Side-chain swaps in an antibody Fv against a DUF6916 protein

The target is a DUF6916 domain-containing protein from Azospirillaceae, possibly just one domain of it: MLDIVTRDMFFPHLDKKWVLEDGGGGYLELTLVKADPMHRTKIALVQRMPFLLIFRGPSDKIANEGTYNLSHPIVGTIEGVNVVPTMDLMDPDYPGARYYQVIFC

The starting Fv, with its heavy chain (HC) and light chain (LC) each numbered sequentially: VH: QVKLQQSGAEFVKAGASVKLSCKTSGYTYTTVYIHWVKQSPGQGLEWIGEIILSSGKTNYNQKFKGKATLTVDKSSSTAYMHLNSLTSEDSAVYYCTSISAAYSSWGQGTTVTVSS VL: DIELTQSPLSLPVSLGDQASISCTSSQSVDSGNFSSIFHWYLQKPGQSPKLLIYTISNLASGVPDRFSGSGSGTDFTLKISRVEAADLGIYFCSQRANRILTFGGGTKLEIK

The two are predicted to dock like this:
């Protein structure tokens, strides 16, 4: 399932709301702020190009590092996504925001 | 958006079993959570249980353990509910639904009528 | 585990009236680290339930802005500023938390 996920599923939805779901009815609203390819490396034709997602979350809620479901009303639900808290991007329009990275290798 | 198409009405005798289906479509990359919901005539909505389409993992309302069994066929993107040992109390409309924080979709419902 | 109590059970109205429906949960939507899903549905006669309001206050696609949802914690309200014939039917609240899905008992919006 995760091996067919590509950057192009996310890039059209930059700056849009995505939802992190714990699988039991808990949710956290996030904004997709980056969807970048990672490193120019030799990539086999059958392998997906690695890419990085960065999500911005609210200042008053915390998603700990873990495995979550990532949902979007158009894309649907992507199960088993590893989400890692990352450094503040220091955006002056979003003081105190919390950021999360997701890497697809 | 996720679309849910349910199987047709069932007319069965008490003591028999029935298997209802819920075919999902309208998504390309992911699976959905499928919930089953009972609505008896003139009554509210009762949650029966859920199944994760990608893994087949289930979680049941305690009231329906032993009555309902949820399964999936991943190759056809179809969820199934098997109801056993039917009684007149099982006569109802049964819905499948996909619910997340970002959307909710409902099947059209399947009417099950149990005769003595 | 979670119980949702709707009030009133029946709400007779005249067209053009305001309508207000309440739903009270036995478990706060904010009791955990994440918020729990809380939705409103409308079921018209002969139809399946349809999503009206998602995550407390967001209108579903195609839902007119005379509908609004509000609330926090355990207490939630759906309002219709000017009832139209298309709004008649049964309204359900729902909450999903801890892998449990619960529905309120329903509120029938009907003509006096």
């Amino acid at each position: 399932m995760l091996d067919i996920v590509t950057r192009d599923m996310f890039f059209p939805h930059l700056d849009k709301k995505w939802v992190l779901e714990d699988g039991g009815g808990g949710y956290l609203e996030l904004t997709l702020v980056k969807a970048d390819p990672m490193h120019r490396t030799k990539i086999a034709l059958v392998q997906r190009m690695p890419f990085l997602l960065i999500f911005r979350g609210p200042s008053d809620k915390i998603a700990n590092e873990g495995t979550y479901n990532l949902s979007h009303p158009i894309v649907g639900t992507i199960e088993g996504v590893n989400v890692v808290p990352t450094m503040d991007l220091m955006d002056p329009d979003y003081p105190g925001a919390r950021y999360y990275q997701v890497i697809f290798c | 958006q996720v679309k849910l198409q349910q199987s047709g009405a069932e007319f069965v005798k008490a003591g028999a079993s029935v298997k209802l289906s819920c075919k999902t479509s309208g998504y390309t990359y992911t699976t959905v959570y499928i919930h089953w919901v009972k609505q008896s005539p003139g009554q509210g909505l009762e949650w029966i249980g859920e199944i994760i389409l990608s893994s087949g993992k289930t979680n049941y309302n305690q009231k329906f353990k032993g009555k309902a069994t949820l399964t999936v066929d991943k190759s056809s993107s179809t969820a199934y509910m098997h109801l056993n040992s039917l009684t007149s109390e099982d006569s109802a409309v049964y819905y499948c639904t996909s619910i997340s924080a970002a959307y909710s979709s409902w099947g059209q419902g399947t009417t099950v009528t149990v005769s003595s | 585990d979670i119980e949702l109590t709707q009030s009133p059970l029946s709400l007779p109205v005249s067209l053009g009236d305001q309508a207000s429906i309440s739903c009270t949960s036995s478990q706060s939507v904010d009791s955990g680290n994440f918020s729990s899903i809380f939705h409103w549905y409308l079921q018209k006669p002969g139809q399946s339930p349809k999503l009206l309001i998602y995550t407390i206050s967001n209108l579903a696609s195609g839902v007119p802005d005379r509908f609004s949802g509000s609330g926090s914690g355990t207490d939630f309200t759906l309002k219709i500023s000017r009832v139209e014939a298309a709004d008649l039917g049964i309204y359900f609240c729902s909450q999903r938390a801890n892998r449990i899905l619960t529905f309120g008992g329903g509120t029938k919006l009907e003509i006096k």

All structures and binding effects here are computed predictions, not measurements.

1. The first design combines LC D30→E, I37→L and A97→R. In CDR-L1, D30 grazes the target's K61, while I37 lies against target G25 and Y27 and shares a backbone hydrogen bond with G25. In CDR-L3, A97 skims target G24 and G25. The variant is a weaker predicted binder than the starting baseline, which stays. L37 preserves the old contacts, and E30 and R97 add none. The cost may lie elsewhere, as HC S54 loses its hydrogen bond to target E79 and HC A101 leaves target Y27.

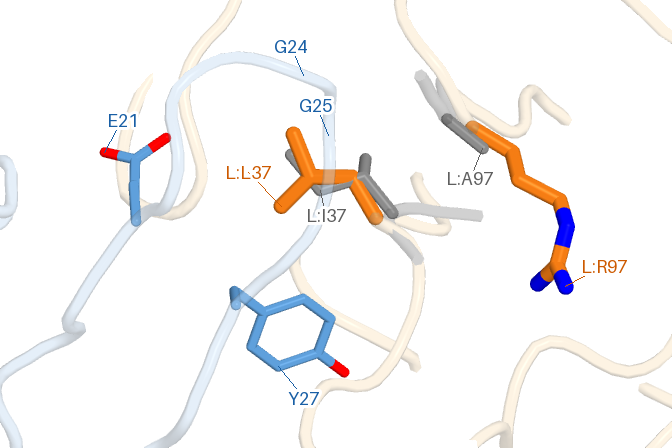
LC I37→L and A97→R near target E21, G24, G25 and Y27, with old side chains gray, new ones orange and target residues blue. In every panel, a dashed line is a polar contact in that particular model; only those that persist from model to model count as bonds in the text.

2. LC R96→T and R99→K both sit in CDR-L3, facing the target's glycine loop, G23 to G25. R96 hydrogen-bonds to the G23 backbone and covers G24 and G25, while R99 pairs backbone to backbone with G24. Predicted binding resembles that of the baseline, so neither swap is kept. T96 touches only G25, but K99 retains the backbone bond and rests against G24, perhaps offsetting the loss.

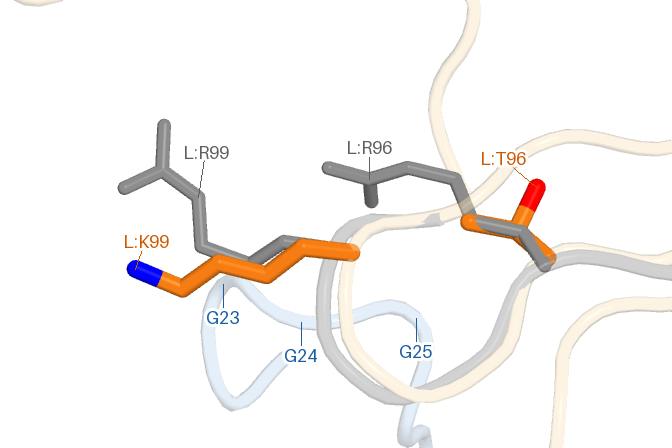
LC R96→T and R99→K beside target G23, G24 and G25.

3. This design makes HC Y29→G, T30→V and S100→Y. In CDR-H1, Y29 leans on target M9, and T30 on target G76 and T77. In CDR-H3, S100 just reaches target E21. Modelled binding falls sharply, and the baseline stands. The variant has no reliable docked position, so its contacts cannot be read. Removing one aromatic ring and forcing another into a serine's space could each be disruptive.

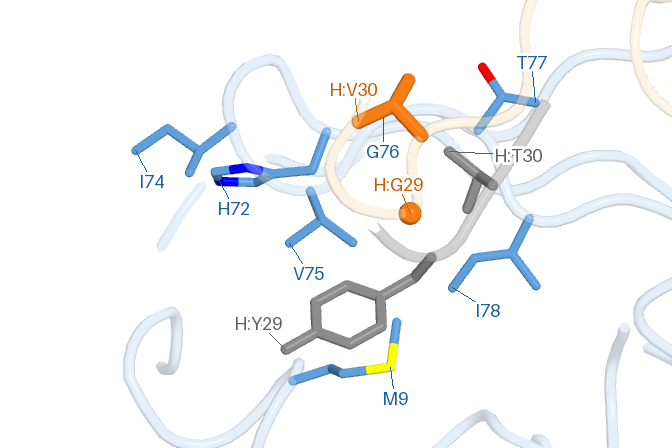
HC Y29→G and T30→V laid onto the earlier design's pose, near target M9, G76 and T77.

4. HC I52→H and Y103→F are paired with LC A97→R. All replace marginal contacts: I52 in CDR-H2 with target E79, Y103 in CDR-H3 with target H72, P73 and T77, and A97 with the glycine loop. The predicted effect on binding is neutral, and the swaps are dropped. F103 settles against target G76 and H52 hydrogen-bonds to E79, but HC T31 and S54 lose hold of that glutamate. One partner for E79 seems simply to replace others.

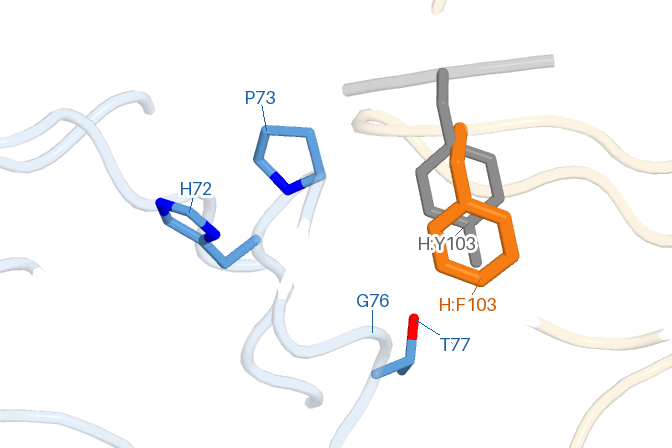
HC Y103→F beside target H72, P73, G76 and T77.

5. LC R99→H alone changes the residue whose backbone pairs with target G24. Binding holds steady in the model, and the baseline is unchanged. H99 keeps the bond and lies against G24, as lysine did. A bond made by the main chain probably leaves this side chain free to vary.

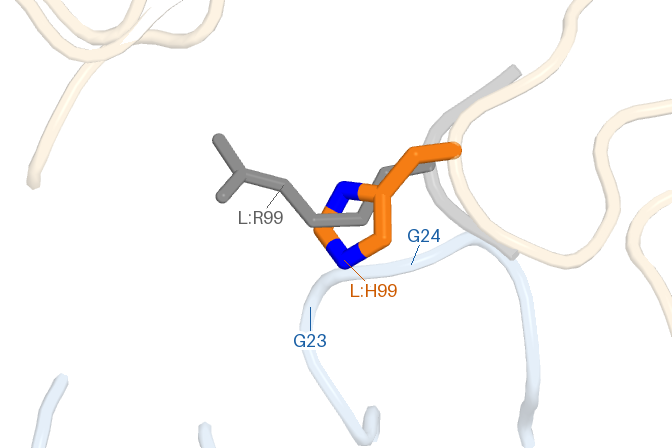
LC R99→H beside target G23 and G24.

6. Next come HC A102→V, LC S35→N and LC I37→T. A102, in CDR-H3, touches target P73. S35 and I37 make backbone bonds with target Y27 and G25, respectively, and both rest against the Y27 residue. The predicted interaction becomes stronger, and this design is the new baseline. V102 reaches target V19, S71 and H72 as well as P73, suggesting that its branched side chain fills space alanine left empty. Both backbone pairings survive, while N35 adds a hydrogen bond to target K61 and T37 adds one to the G25 backbone. Any of these could contribute.

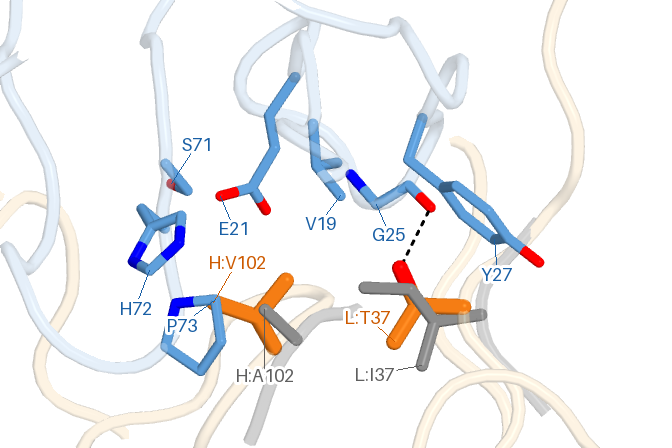
HC A102→V and LC I37→T with target V19, G25, Y27, S71, H72 and P73.

7. HC Y29→I replaces a ring now touching target M9 and I78, and LC R96→S shortens the side chain lying across the glycine loop. The variant is a weaker predicted binder, so the baseline stays. I29 contacts target I4 and M9, and S96 hydrogen-bonds to the G25 backbone but no longer covers the loop. HC Y33 also loses target G23, and HC A101 its backbone bond to target E21. A looser grip around the loop may be responsible, though the swaps cannot be separated.

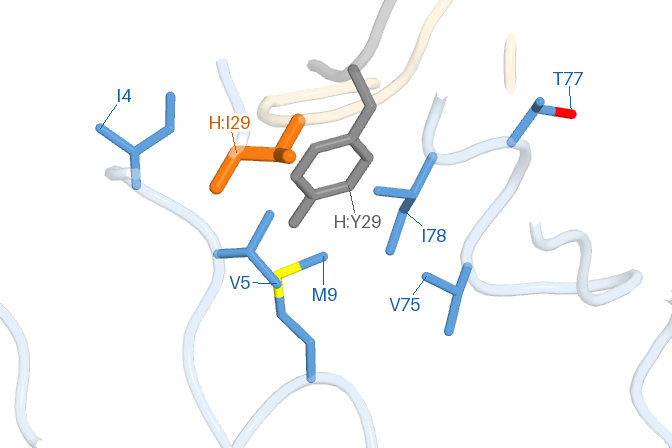
HC Y29→I near target I4, M9, T77 and I78.

8. HC Y103→W enlarges a CDR-H3 ring that only brushes target T77. Predicted binding surpasses that of the baseline, and W103 is carried forward. The tryptophan presses against T77 and hydrogen-bonds to it, while HC S100 gains a hydrogen bond to target E21 and HC T28 meets target I4. Made alone, this swap earns the credit. The indole probably offers both a broad surface and a well-placed NH donor, which tyrosine and phenylalanine do not combine here.

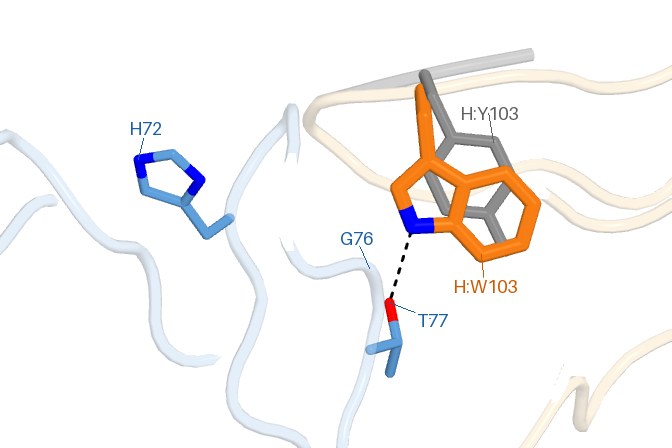
HC Y103→W beside target H72, G76 and T77.

9. LC G32→D in CDR-L1 and LC Y54→F in the framework alter residues that graze target K61 and P73, respectively. No clear change in binding is predicted, and neither is kept. F54 closes against P73 and LC S31 gains a backbone bond to K61, but D32 only skirts target D60, K61 and I62. An acid placed near a lysine does not necessarily form a salt bridge.

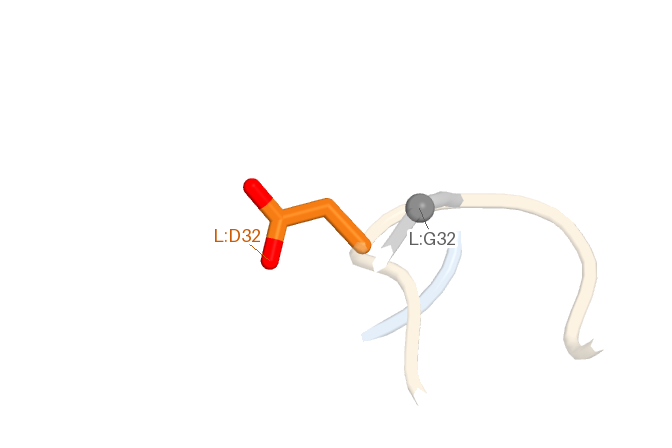
LC G32→D, with the old binder laid onto the new pose and no target residue close enough to draw.

10. HC Y33→G in CDR-H1 accompanies LC R96→Y. Both old side chains hydrogen-bond to the backbone of target G23; Y33 also lies against G23, and R96 against G24 and G25. The pair is predicted to stabilize binding and enters the baseline. G33 makes no lasting contact, while Y96 covers G24 and G25, whose lack of side chains should suit a flat ring. HC Y29 leaves target I4 and V5 for T77 and E79, hydrogen-bonding to the T77 backbone. Removing Y33 may allow this rearrangement, but neither swap is tested alone.

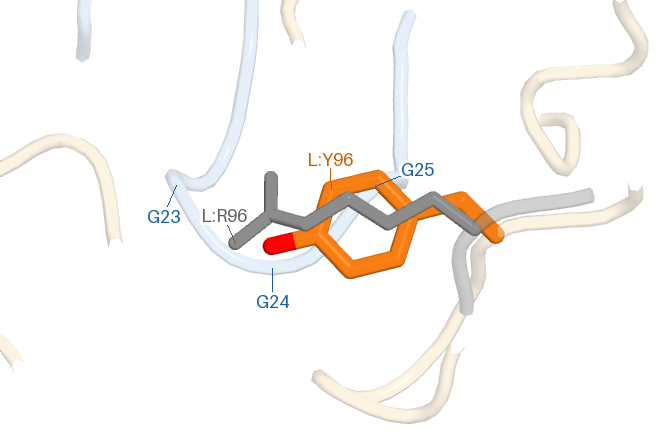
LC R96→Y beside target G23, G24 and G25.

11. LC T37→W puts a large ring where threonine touches target G25 and bonds to its backbone. Modelled binding drops, and T37 stays. The local contacts do not explain this, since W37 keeps the hydrogen bonds and adds contact with target Y27. Farther away, however, HC Y29 leaves target T77 and E79 for M9 and V75. The extra bulk may change how the whole Fv sits.

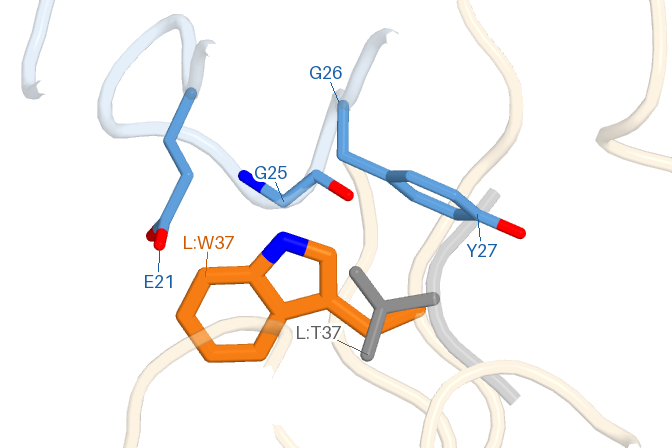
LC T37→W with target E21, G25, G26 and Y27.

12. This design joins HC W103→F with LC N35→D and S36→K. W103 hydrogen-bonds to target T77, N35 pairs with the backbone of target Y27, and S36 lightly touches target G25 and Y27. The predicted interaction is weaker, and the baseline holds. D35 gains a salt bridge to target K61 and K36 stays peripheral, but F103 scarcely reaches T77. Hydrogen bonds from HC Y29, V32 and S100 also disappear. Given design 8, losing the indole is the likeliest cause.

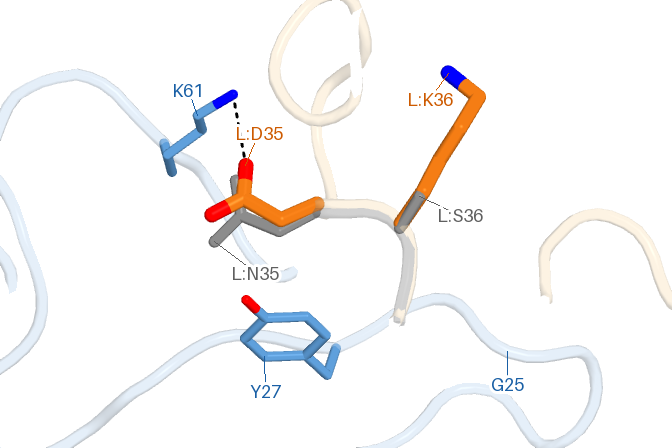
LC N35→D and S36→K near target G25, Y27 and K61.

13. LC A97→S changes a residue at the fringe of the glycine loop, and LC R99→D reverses the charge of one that touches target G24 and pairs with its backbone. The variant is a comparable predicted binder and is set aside. S97 remains marginal, and D99 keeps the backbone bond, again suggesting that the main chain matters most at LC 99.

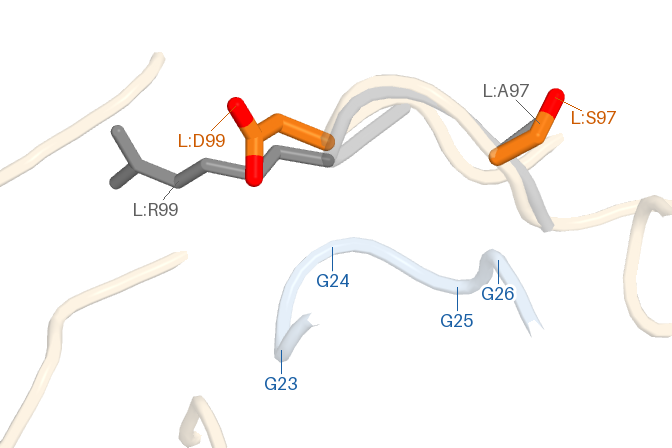
LC A97→S and R99→D along target G23 to G26.

14. LC N33→I and N35→L make CDR-L1 more hydrophobic. N33 touches target I62 and hydrogen-bonds to its backbone, while N35 lies along target Y27. Predicted binding resembles that of the baseline, which is retained. I33 loses the hydrogen bond, L35 keeps the backbone pairing with Y27, and LC F34 gains contact with target L20. Neither asparagine side chain appears essential.

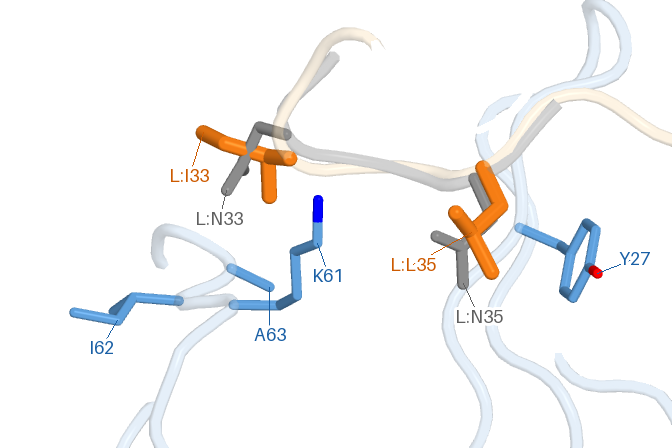
LC N33→I and N35→L with target Y27, K61, I62 and A63.

15. HC A101→Y comes with LC D30→N and Y96→S. A101, in CDR-H3, nestles against target E21 and Y27, its backbone bonded to E21. D30 makes a backbone bond to target K61, and Y96 covers the glycine loop. A large decrease in binding is predicted, and the baseline stays. The model cannot place this variant with confidence. Crowding at HC 101 and uncovering the loop are both plausible causes.

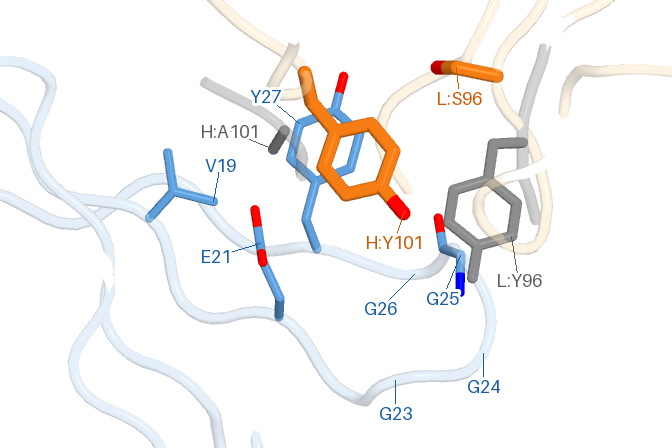
HC A101→Y and LC Y96→S near target E21, G24, G25 and Y27.

16. HC T30→N changes a residue whose backbone bonds to target E79, and LC T37→V removes a hydroxyl beside target G25. The pair is neutral for predicted binding and is not kept. N30 and V37 preserve the main-chain bonds. V37 trades threonine's extra hydrogen bond for contact with target Y27, and LC Y96 gains a bond to the target's G23 backbone, while HC Y29 and V32 lose theirs to target T77 and E79. The hydroxyl at LC 37 seems dispensable.

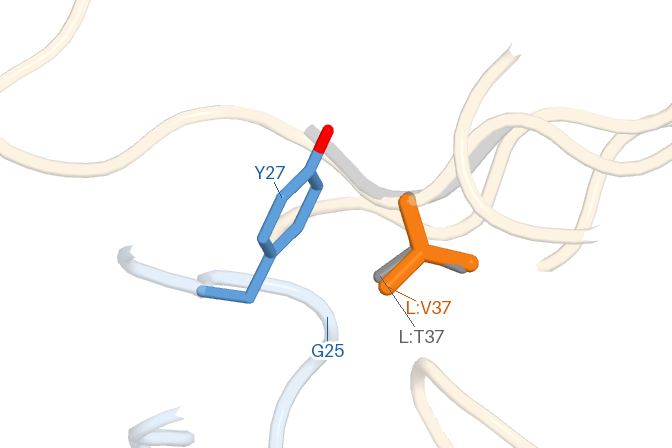
LC T37→V beside target G25 and Y27.

17. HC A101→G, LC N33→L and LC Y96→R alter residues lying against target E21 and Y27, target I62, and the glycine loop, respectively. Modelled binding drops steeply, leaving the baseline in place. G101 keeps its backbone bond but loses alanine's packing, L33 only grazes target K61 and I62, and R96 forms a salt bridge with E21. The pose shifts, and HC Y29 and T30 lose their hydrogen bonds to target T77 and E79. The new charge pair apparently cannot replace the lost close fit, though no single swap can be blamed.

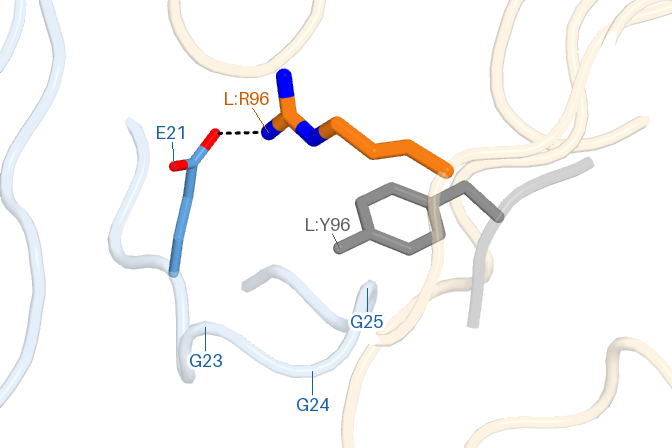
LC Y96→R with target E21, G23, G24 and G25.

The best design overall is design 10, carrying HC Y33→G, A102→V and Y103→W with LC S35→N, I37→T and R96→Y. It is predicted to bind far better than the starting Fv, with a confidently modelled interface.

Its sequence: VH: QVKLQQSGAEFVKAGASVKLSCKTSGYTYTTVGIHWVKQSPGQGLEWIGEIILSSGKTNYNQKFKGKATLTVDKSSSTAYMHLNSLTSEDSAVYYCTSISAVWSSWGQGTTVTVSS VL: DIELTQSPLSLPVSLGDQASISCTSSQSVDSGNFNSTFHWYLQKPGQSPKLLIYTISNLASGVPDRFSGSGSGTDFTLKISRVEAADLGIYFCSQYANRILTFGGGTKLEIK

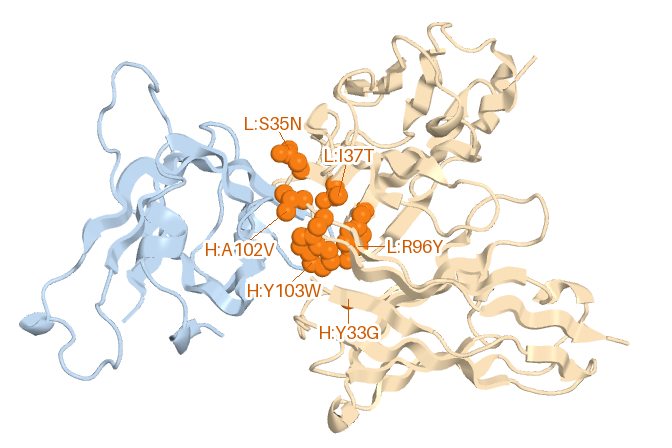
The whole final complex, with the target pale blue, the binder pale orange and side chains that differ from the start as orange spheres.

The predictions favor a binder that grips the target's G24 to Y27 stretch through backbone bonds from LC 35, 37, 98 and 99. LC 35 and 99 accept varied side chains, while LC 37 does best with a compact threonine or valine. Tyrosine at LC 96, together with glycine at HC 33, suits the glycine loop. LC F34, never swapped, makes broad contact with target D22, G26, Y27, L28, A63 and Y68.

On the heavy chain, the models favor tryptophan at 103 for target T77, valine at 102 against target V19 and P73, and alanine at 101 beside target E21 and Y27. Tyrosine at HC 29 and the CDR-H1 backbone hold target T77 and E79. Only the tryptophan's benefit is isolated; the other preferences rest largely on combined swaps.

The predictions argue against tryptophan at LC 37 and, less directly, against shrinking HC Y29, resizing HC A101 or giving up HC W103 or LC Y96. New salt bridges to target K61 or E21 do not rescue designs that lose these contacts.